# Side chains at the interface of a minibinder and an HPt domain

Our target was an HPt domain-containing protein from Alphaproteobacteria, and the sequence used may represent just one of its domains.

Target sequence: MVVEVITLVQSESVRLDPDRLGGLYRQLGDAGAEDVVCRAIEELAVRLTNCERLWRARDWTALRKCARSLIAISEQIGMVALARVARQVTDAIDNGDYVATSAVLYRLIRVGEKSLTEVWDQQDLSI

The starting minibinder, 73 residues long: MSEGEKSRAVIRIFRQARRMHKAGKSLEEIAKYIKEELERLGVDSSFLIDLVHAMARVFFLEEELPEVYRLLQ

Computed backbone of the complex, before any changes:
């Protein structure tokens, strides 16, 4: 029997891009880079919460704007998978495909929460 | 406190709860900590409530969430 588990299997890494992180640490030093990452993570948590709320409210214009901010913040700290899924949300909204928007938003929330869990576990070791 | 300041405080509360969890504290101890801190902070908007739920999903295993929510009442 073939089990259809592939639709939700995420082989993508949710870890931070080490080249981006290395660049931040070289540029800002350990404390400076850590501060940027911590603040970005806090803002990501707020923005993800907002995206879910805006989707429930069917406020597609505001959802698109919130997803665009997630792209920017994610790219700043090297969360490549999160940035990619956030971009897919904006694309789905732009195409007027609200079934796809809902599916991709669900993935955005899951990838975002997993990314926060992963990076916070790493940050706790350096505090 | 502004909503932005309260949001950061919520996140810090759950960070501490995660450290307690890693240290082997019981879910009951952790939920008591979270409840007391959230009461002191004054979680008074639907956004802050949604943020609390999002942070619970980030910091607890899915199978732990029903017990956590029960204890936070």
């Amino acid at each position: 029997m073939v089990v259809e588990v592939i639709t939700l299997v995420q082989s993508e890494s949710v870890r931070l891009d080490p080249d981006r992180l290395g660049g931040l640490y070289r540029q800002l030093g350990d404390a400076g880079a850590e501060d940027v990452v911590c603040r970005a993570i806090e803002e990501l948590a707020v923005r993800l919460t907002n995206c879910e709320r805006l989707w429930r409210a069917r406020d597609w214009t505001a959802l698109r704007k919130c997803a665009r901010s997630l792209i920017a913040i994610s790219e700043q700290i090297g969360m490549v998978a999160l940035a990619r899924v956030a971009r897919q949300v904006t694309d789905a909204i732009d195409n007027g495909d609200y079934v796809a928007t809902s599916a991709v938003l669900y993935r955005l929330i899951r990838v975002g929460e997993k990314s926060l869990t992963e990076v916070w576990d790493q940050q706790d070791l350096s505090i | 406190m502004s909503e932005g300041e309260k949001s950061r405080a919520v996140i810090r509360i759950f960070r501490q709860a995660r450290r307690m969890h890693k240290a082997g504290k019981s879910l009951e101890e952790i939920a008591k900590y979270i409840k007391e801190e959230l009461e002191r902070l004054g979680v008074d908007s639907s956004f802050l409530i949604d943020l609390v739920h999002a942070m619970a999903r980030v910091f607890f295993l899915e199978e732990e969430l029903p017990e956590v929510y029960r204890l936070l009442q």

The site lay on two helical stretches of the target, one from Glu42 to Arg56 and the other from Ile109 to Asp124. The binder faced them with its first and third helices. Everything you will see, structures and outcomes alike, was computed, with no experiment to back it. Each design was made from the best so far, the current lead, and compared with it.

## 1. Binder position 58

Given histidine in place of Val58, predicted binding dropped sharply. This third-helix valine had nestled against target Glu113, Leu116, Thr117 and Trp120, with a backbone hydrogen bond to Thr117. The variant could not be placed reliably, perhaps because a larger, polar ring did not fit there.

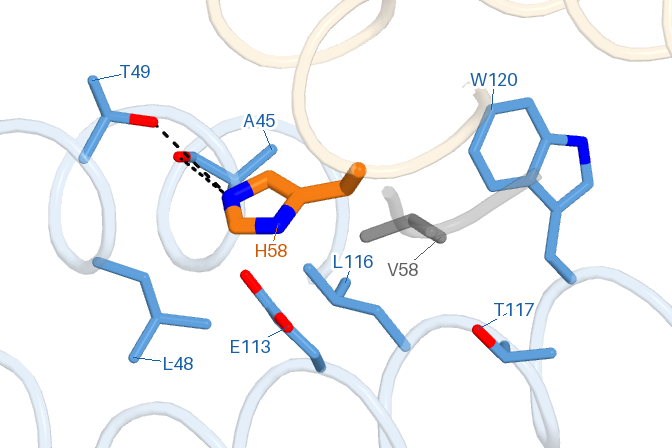
Histidine (orange) in place of Val58 (gray), with target residues in blue, including Leu116, Thr117 and Trp120. The close-ups each come from a single predicted structure, whose polar contacts are dashed; some don't hold up in repeat predictions, and the text doesn't count them.

## 2. Binder position 19

Alanine in place of Arg19 left a much weaker predicted binder, with no dependable binding arrangement. This first-helix arginine had made no lasting contact with the target, so the contacts did not explain the loss.

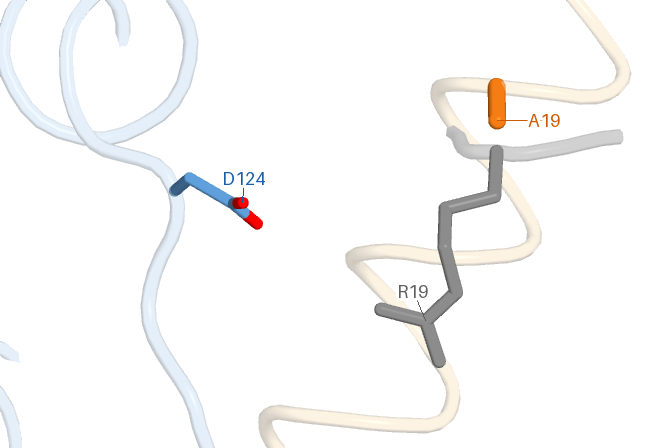
Alanine in place of Arg19, with target Asp124.

## 3. Binder position 59

The design with glycine in place of Phe59 was modelled as a severely compromised binder, of uncertain placement. The ring had rested against target Trp120. Glycine removed the side chain entirely, and its flexibility may also have unsettled the binder's third helix.

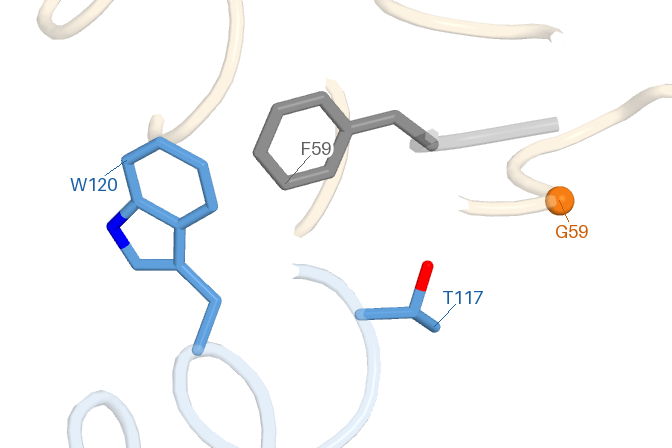
Glycine in place of Phe59, overlaid on the earlier pose, with target Thr117 and Trp120.

## 4. Binder position 19

Histidine in place of Arg19 was predicted to reduce affinity greatly, and again no trustworthy complex emerged. With no steady target contact to lose, the arginine may have mattered to the binder's own structure or charge, though that remained a guess.

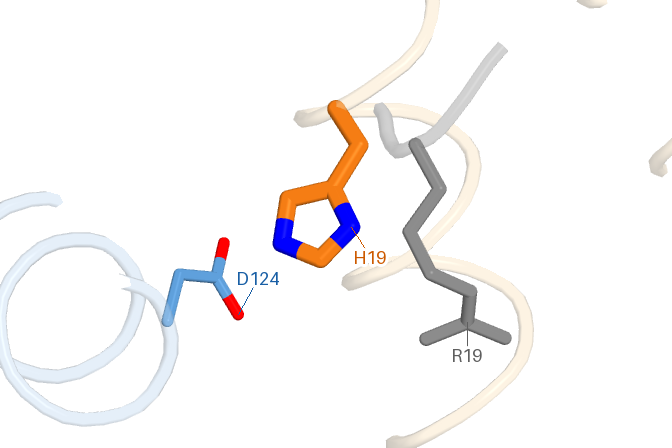
Histidine in place of Arg19, with target Asp124.

## 5. Binder positions 47 and 51

With asparagine in place of Phe47 and serine in place of Leu51, the design was expected to bind more weakly. From the third helix, Phe47 had covered target Val46, Thr49, Asn50 and Arg53, and Leu51 had leaned on target Thr49. The asparagine found no steady partner, while the serine hydrogen-bonded to target Glu42.

The binder shifted, gaining first-helix contacts with target Asp35, Arg39 and Glu42 but losing the hydrogen bonds from its Ser46 to target Arg53. The new contacts apparently failed to repay the lost packing, though neither change could be blamed alone.

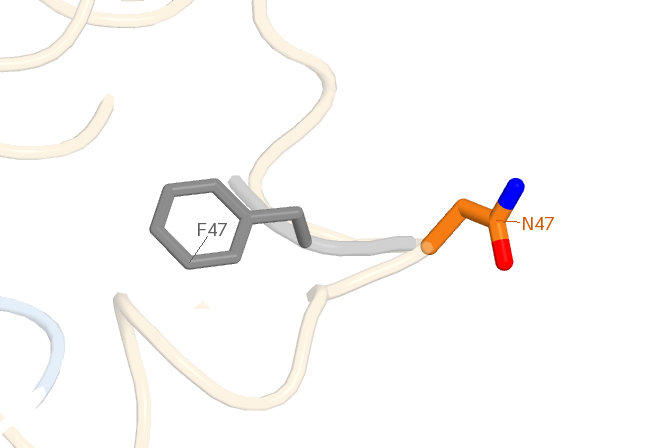
Asparagine in place of Phe47, with the old binder overlaid on the new pose.

## 6. Binder position 47

Computed binding fell steeply with isoleucine in place of Phe47, and the binder's position became uncertain. Being hydrophobic was apparently not enough: a shorter, branched side chain probably could not span target Val46, Thr49, Asn50 and Arg53 as the flat ring had.

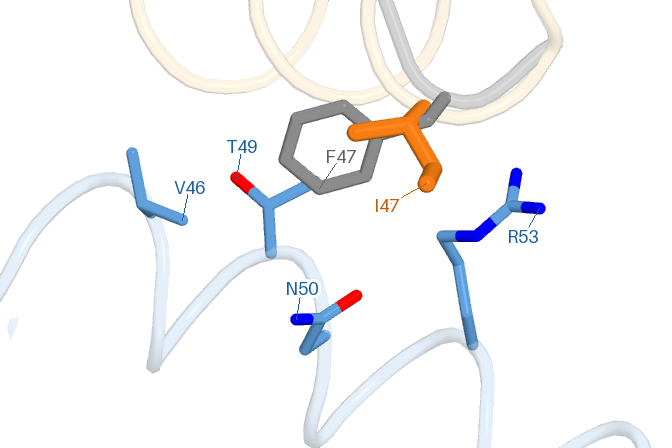
Isoleucine in place of Phe47, overlaid on the earlier pose, with target Val46, Thr49, Asn50 and Arg53.

## 7. Binder position 55

Leucine in place of Met55 made for a weaker predicted binder. The third-helix methionine had reached both Ala45 and Trp120 of the target, whereas leucine kept only Trp120. Its shorter reach was a plausible cause.

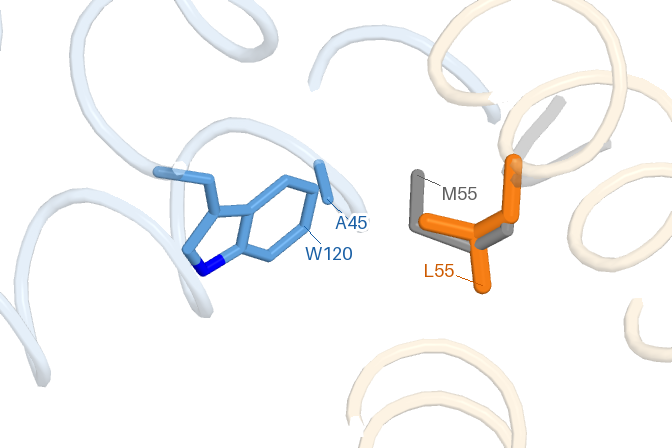
Leucine in place of Met55, with target Ala45 and Trp120.

## 8. Binder positions 18 and 50

The design with glutamine in place of both Arg18 and Asp50 behaved in the prediction as a far poorer binder. On the first helix, Arg18 had formed a salt bridge with target Asp121; on the third, Asp50 had paired with target Arg53 and Arg56. Both charges vanished, and no reliable complex remained, but the two effects could not be separated.

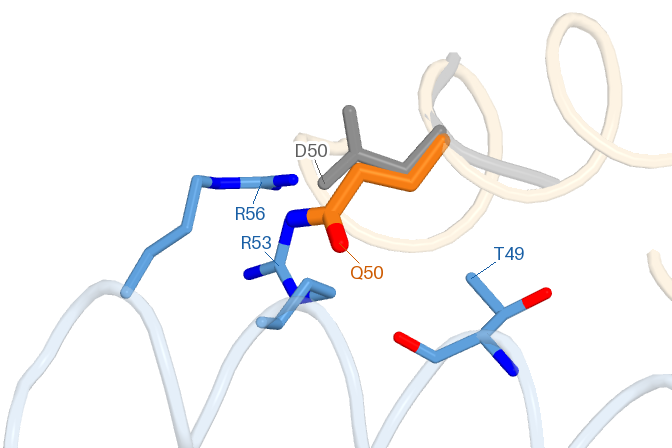
Glutamine in place of Asp50, overlaid on the earlier pose, with target Thr49, Arg53 and Arg56.

## 9. Binder positions 18 and 57

Glutamine in place of Arg18, together with histidine in place of Arg57, brought a large predicted loss of affinity. Arg18 had paired with target Asp121, and third-helix Arg57 with target Glu52 and Glu113. A short, mostly neutral histidine seemed unlikely to bridge those glutamates, but the variant's placement was doubtful, and either change could have been responsible.

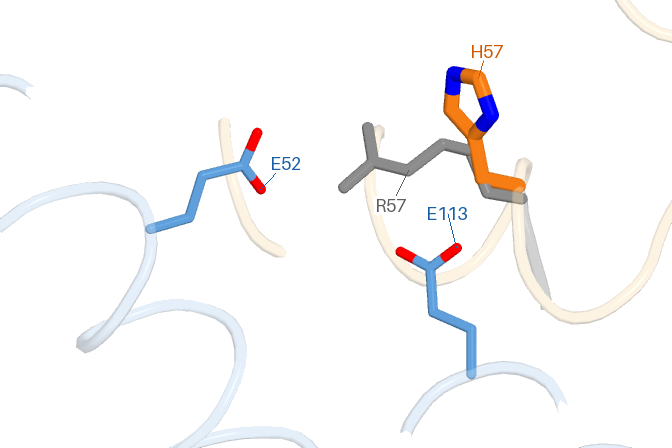
Histidine in place of Arg57, overlaid on the earlier pose, with target Glu52 and Glu113.

## 10. Binder position 7

With alanine in place of Ser7, the design was predicted to bind far more strongly, and it became the current lead. Both residues only grazed target Val46, so the contacts offered no explanation. Alanine favors helices more than serine does and may have steadied the first helix, or better suited its nonpolar neighbor.

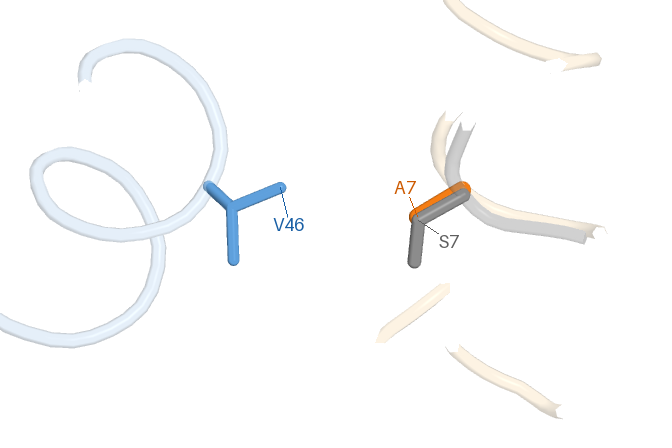
Alanine in place of Ser7, with target Val46.

## 11. Binder position 55

Given phenylalanine in place of Met55, modelled binding dropped far below that of the current lead, and the binder had no clear seat. In the starting design, methionine had touched target Ala45 and Trp120. Taken with the leucine result, this suggested that a slender, flexible chain fitted better than a branched or bulky one.

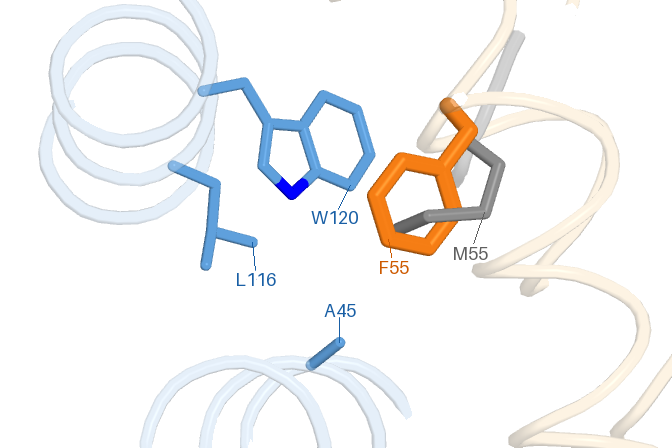
Phenylalanine in place of Met55, with target Ala45, Leu116 and Trp120.

## 12. Binder position 47

Serine in place of Phe47 left the binder much weaker in the prediction, with no convincing fit to the target. A small hydroxyl side chain presumably could not replace the broad surface that the ring had laid against target Thr49, Asn50 and Arg53.

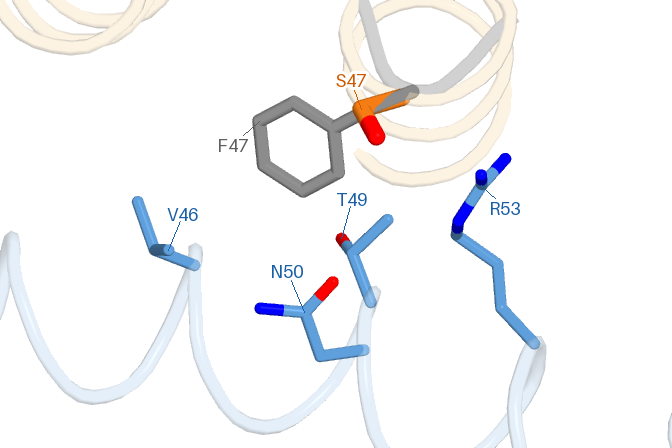
Serine in place of Phe47, overlaid on the earlier pose, with target Val46, Thr49, Asn50 and Arg53.

## 13. Binder positions 7 and 50

The design with methionine in place of Ala7 and tryptophan in place of Asp50 was computed to be a badly impaired binder. Alanine had brushed target Val46, and aspartate had formed salt bridges with target Arg53 and Arg56. Both changes added bulk and one removed a charge; the resulting complex was too uncertain to show which mattered.

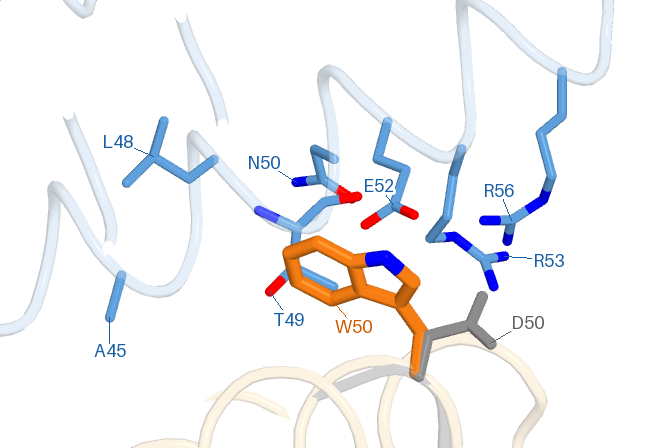
Tryptophan in place of Asp50, overlaid on the earlier pose, with target residues including Arg53 and Arg56.

## 14. Binder position 50

Tryptophan in place of Asp50, on its own, was predicted to cut affinity severely. This change was therefore enough to leave the binder without a dependable placement. Like the earlier glutamine, tryptophan could not form salt bridges with target Arg53 and Arg56, which suggested that the negative charge mattered.

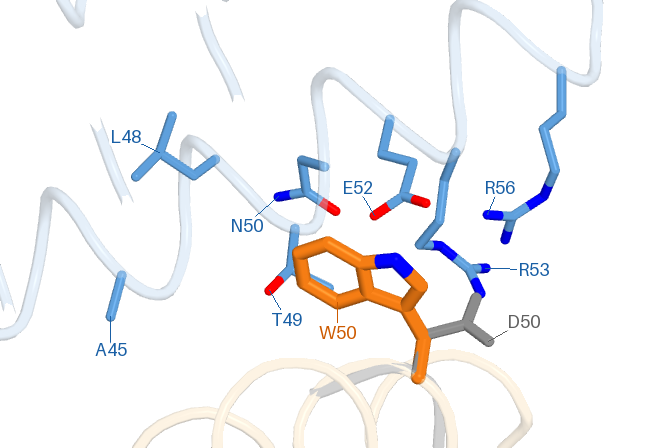
Tryptophan in place of Asp50, overlaid on the earlier pose, with target residues including Thr49, Arg53 and Arg56.

## 15. Binder position 18

With histidine in place of Arg18, the design was expected to bind more strongly, and it became the current lead, keeping Ala7. Arginine's salt bridge to target Asp121 gave way to hydrogen bonds and packing with both Asp121 and Asp124. A compact polar ring may have fitted this acidic patch better than a long charged chain.

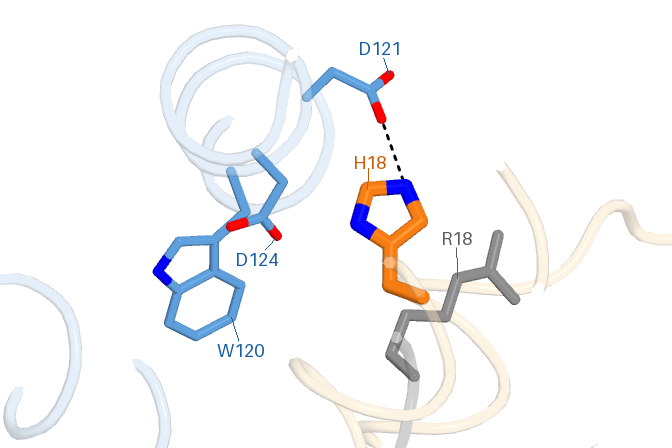
Histidine in place of Arg18, with target Trp120, Asp121 and Asp124.

## 16. Binder position 11

Predicted binding declined with valine in place of Ile11. On the first helix, valine kept isoleucine's contacts with target Glu42 and Trp120 and added Ala45, while binder Leu51 gained target Val46. However, binder Arg15 lost its salt bridge to target Asp124, and binder His18 and Arg19 stopped touching that residue. The smaller side chain may have let the helix settle differently, at a cost farther along.

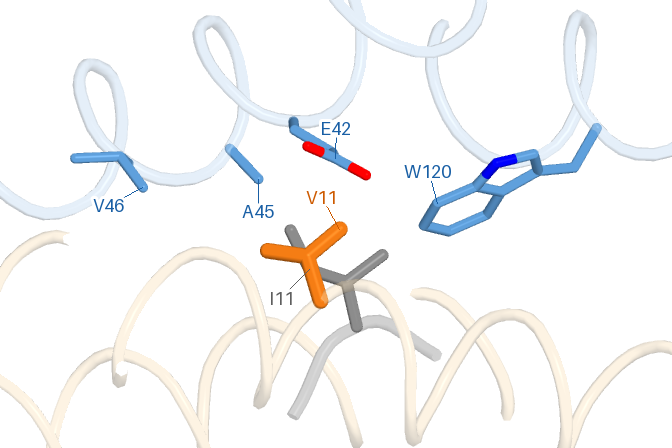
Valine in place of Ile11, with target Glu42, Ala45, Val46 and Trp120.

## 17. Binder position 47

Tryptophan in place of Phe47 produced a far weaker predicted binder, which could not be positioned with any certainty. Phenylalanine had lain against target Thr49, Asn50 and Arg53. Even another aromatic residue failed to substitute, so the ring's size and shape probably counted.

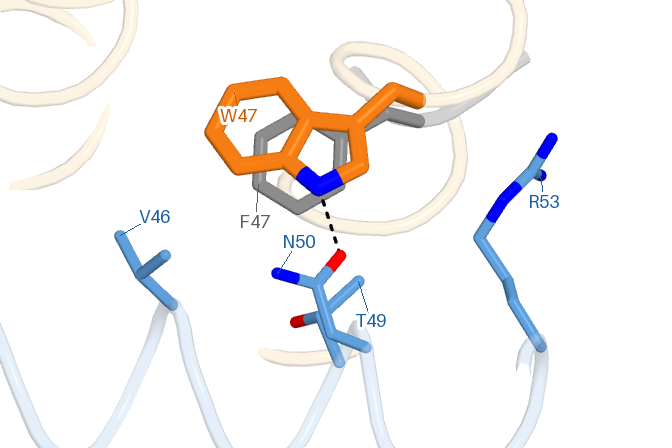
Tryptophan in place of Phe47, with target Val46, Thr49, Asn50 and Arg53.

## 18. Binder positions 54 and 59

The design with leucine in place of Ala54 and valine in place of Phe59 was modelled as an improved binder, and both third-helix changes joined the current lead. Alanine had only skimmed target Thr49 and Glu113, whereas leucine reached target Leu48. Valine kept just a trace of phenylalanine's contact with target Trp120.

Elsewhere, binder Arg8, Ile11 and His18 gained packing against target Glu42, Ala45 and Trp120, respectively. Binder His18 and Arg19 lost theirs against target Asp124, as did binder Met55 against Trp120. The new leucine contact may have helped, but the credit belonged to the pair.

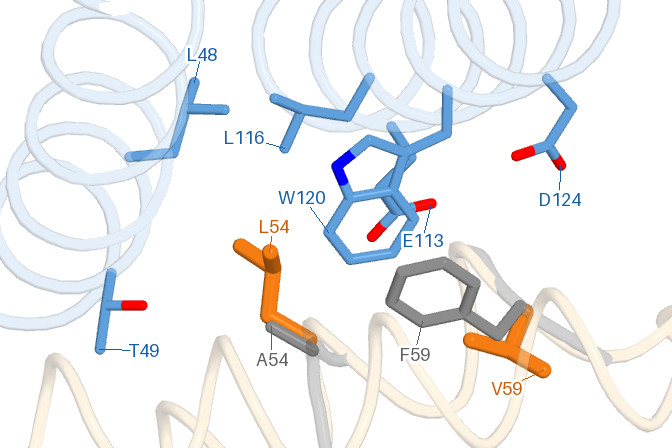
Leucine in place of Ala54 and valine in place of Phe59, with target residues including Leu48 and Trp120.

## 19. Binder position 14

Asparagine in place of Phe14 was roughly neutral for predicted affinity, and the current lead stayed as it was. Both side chains made only glancing contact with target Trp120, suggesting that this first-helix position contributed little to the interface.

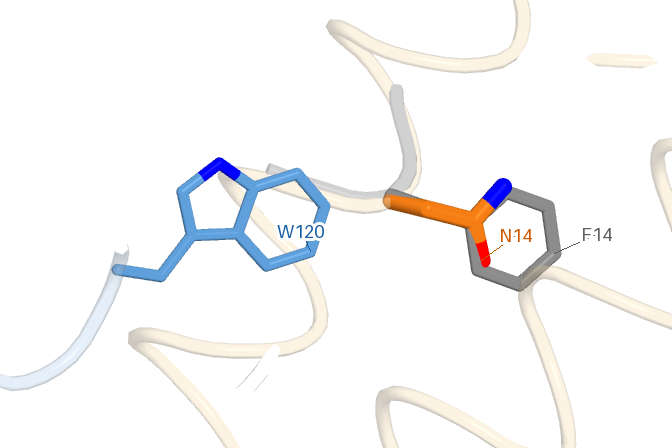
Asparagine in place of Phe14, with target Trp120.

## What the predictions favored

The best overall was design 18, carrying Ala7, His18, Leu54 and Val59. Its predicted binding was far better than the start's, and its interface was modelled with confidence.

Its sequence: MSEGEKARAVIRIFRQAHRMHKAGKSLEEIAKYIKEELERLGVDSSFLIDLVHLMARVVFLEEELPEVYRLLQ

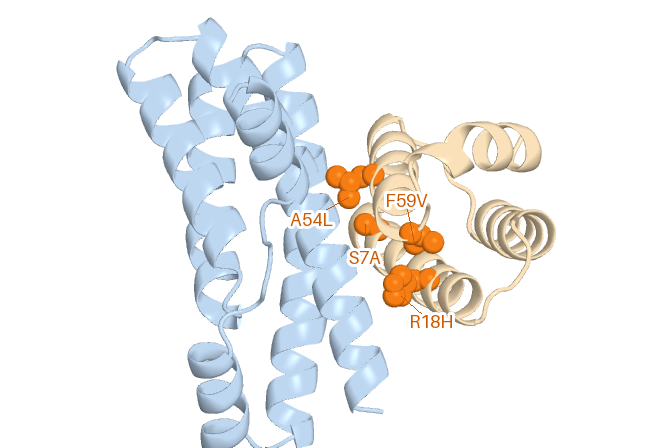
The final complex, with the target pale blue, the binder pale orange and side chains that differ from the start as orange spheres.

So what did this target want? On the binder's third helix, the predictions favored phenylalanine at 47 against target Val46, Thr49, Asn50 and Arg53, and a compact nonpolar valine at 58 beside target Leu116 and Trp120. Between them, binder Leu51 and Leu54 supplied hydrophobic packing, the latter tested only alongside Val59. Binder Ser46 hydrogen-bonded to target Arg53, and opposite charges lined up: binder Asp50 with target Arg53 and Arg56, and binder Arg57, never changed alone, with target Glu52 and Glu113.

On the first helix, they favored alanine at 7, isoleucine at 11 against target Glu42 and Ala45, and histidine at 18 against target Trp120 and Asp121. Binder Arg15 and Lys22 paired with target Asp124 and Asp121, respectively.

The predictions argued against smaller, branched or larger replacements for binder Phe47, tryptophan at 50, histidine at 58, glycine at 59, and leucine or phenylalanine in place of Met55. They also favored keeping binder Arg19, a reminder that a residue without a steady target contact was not necessarily free to change.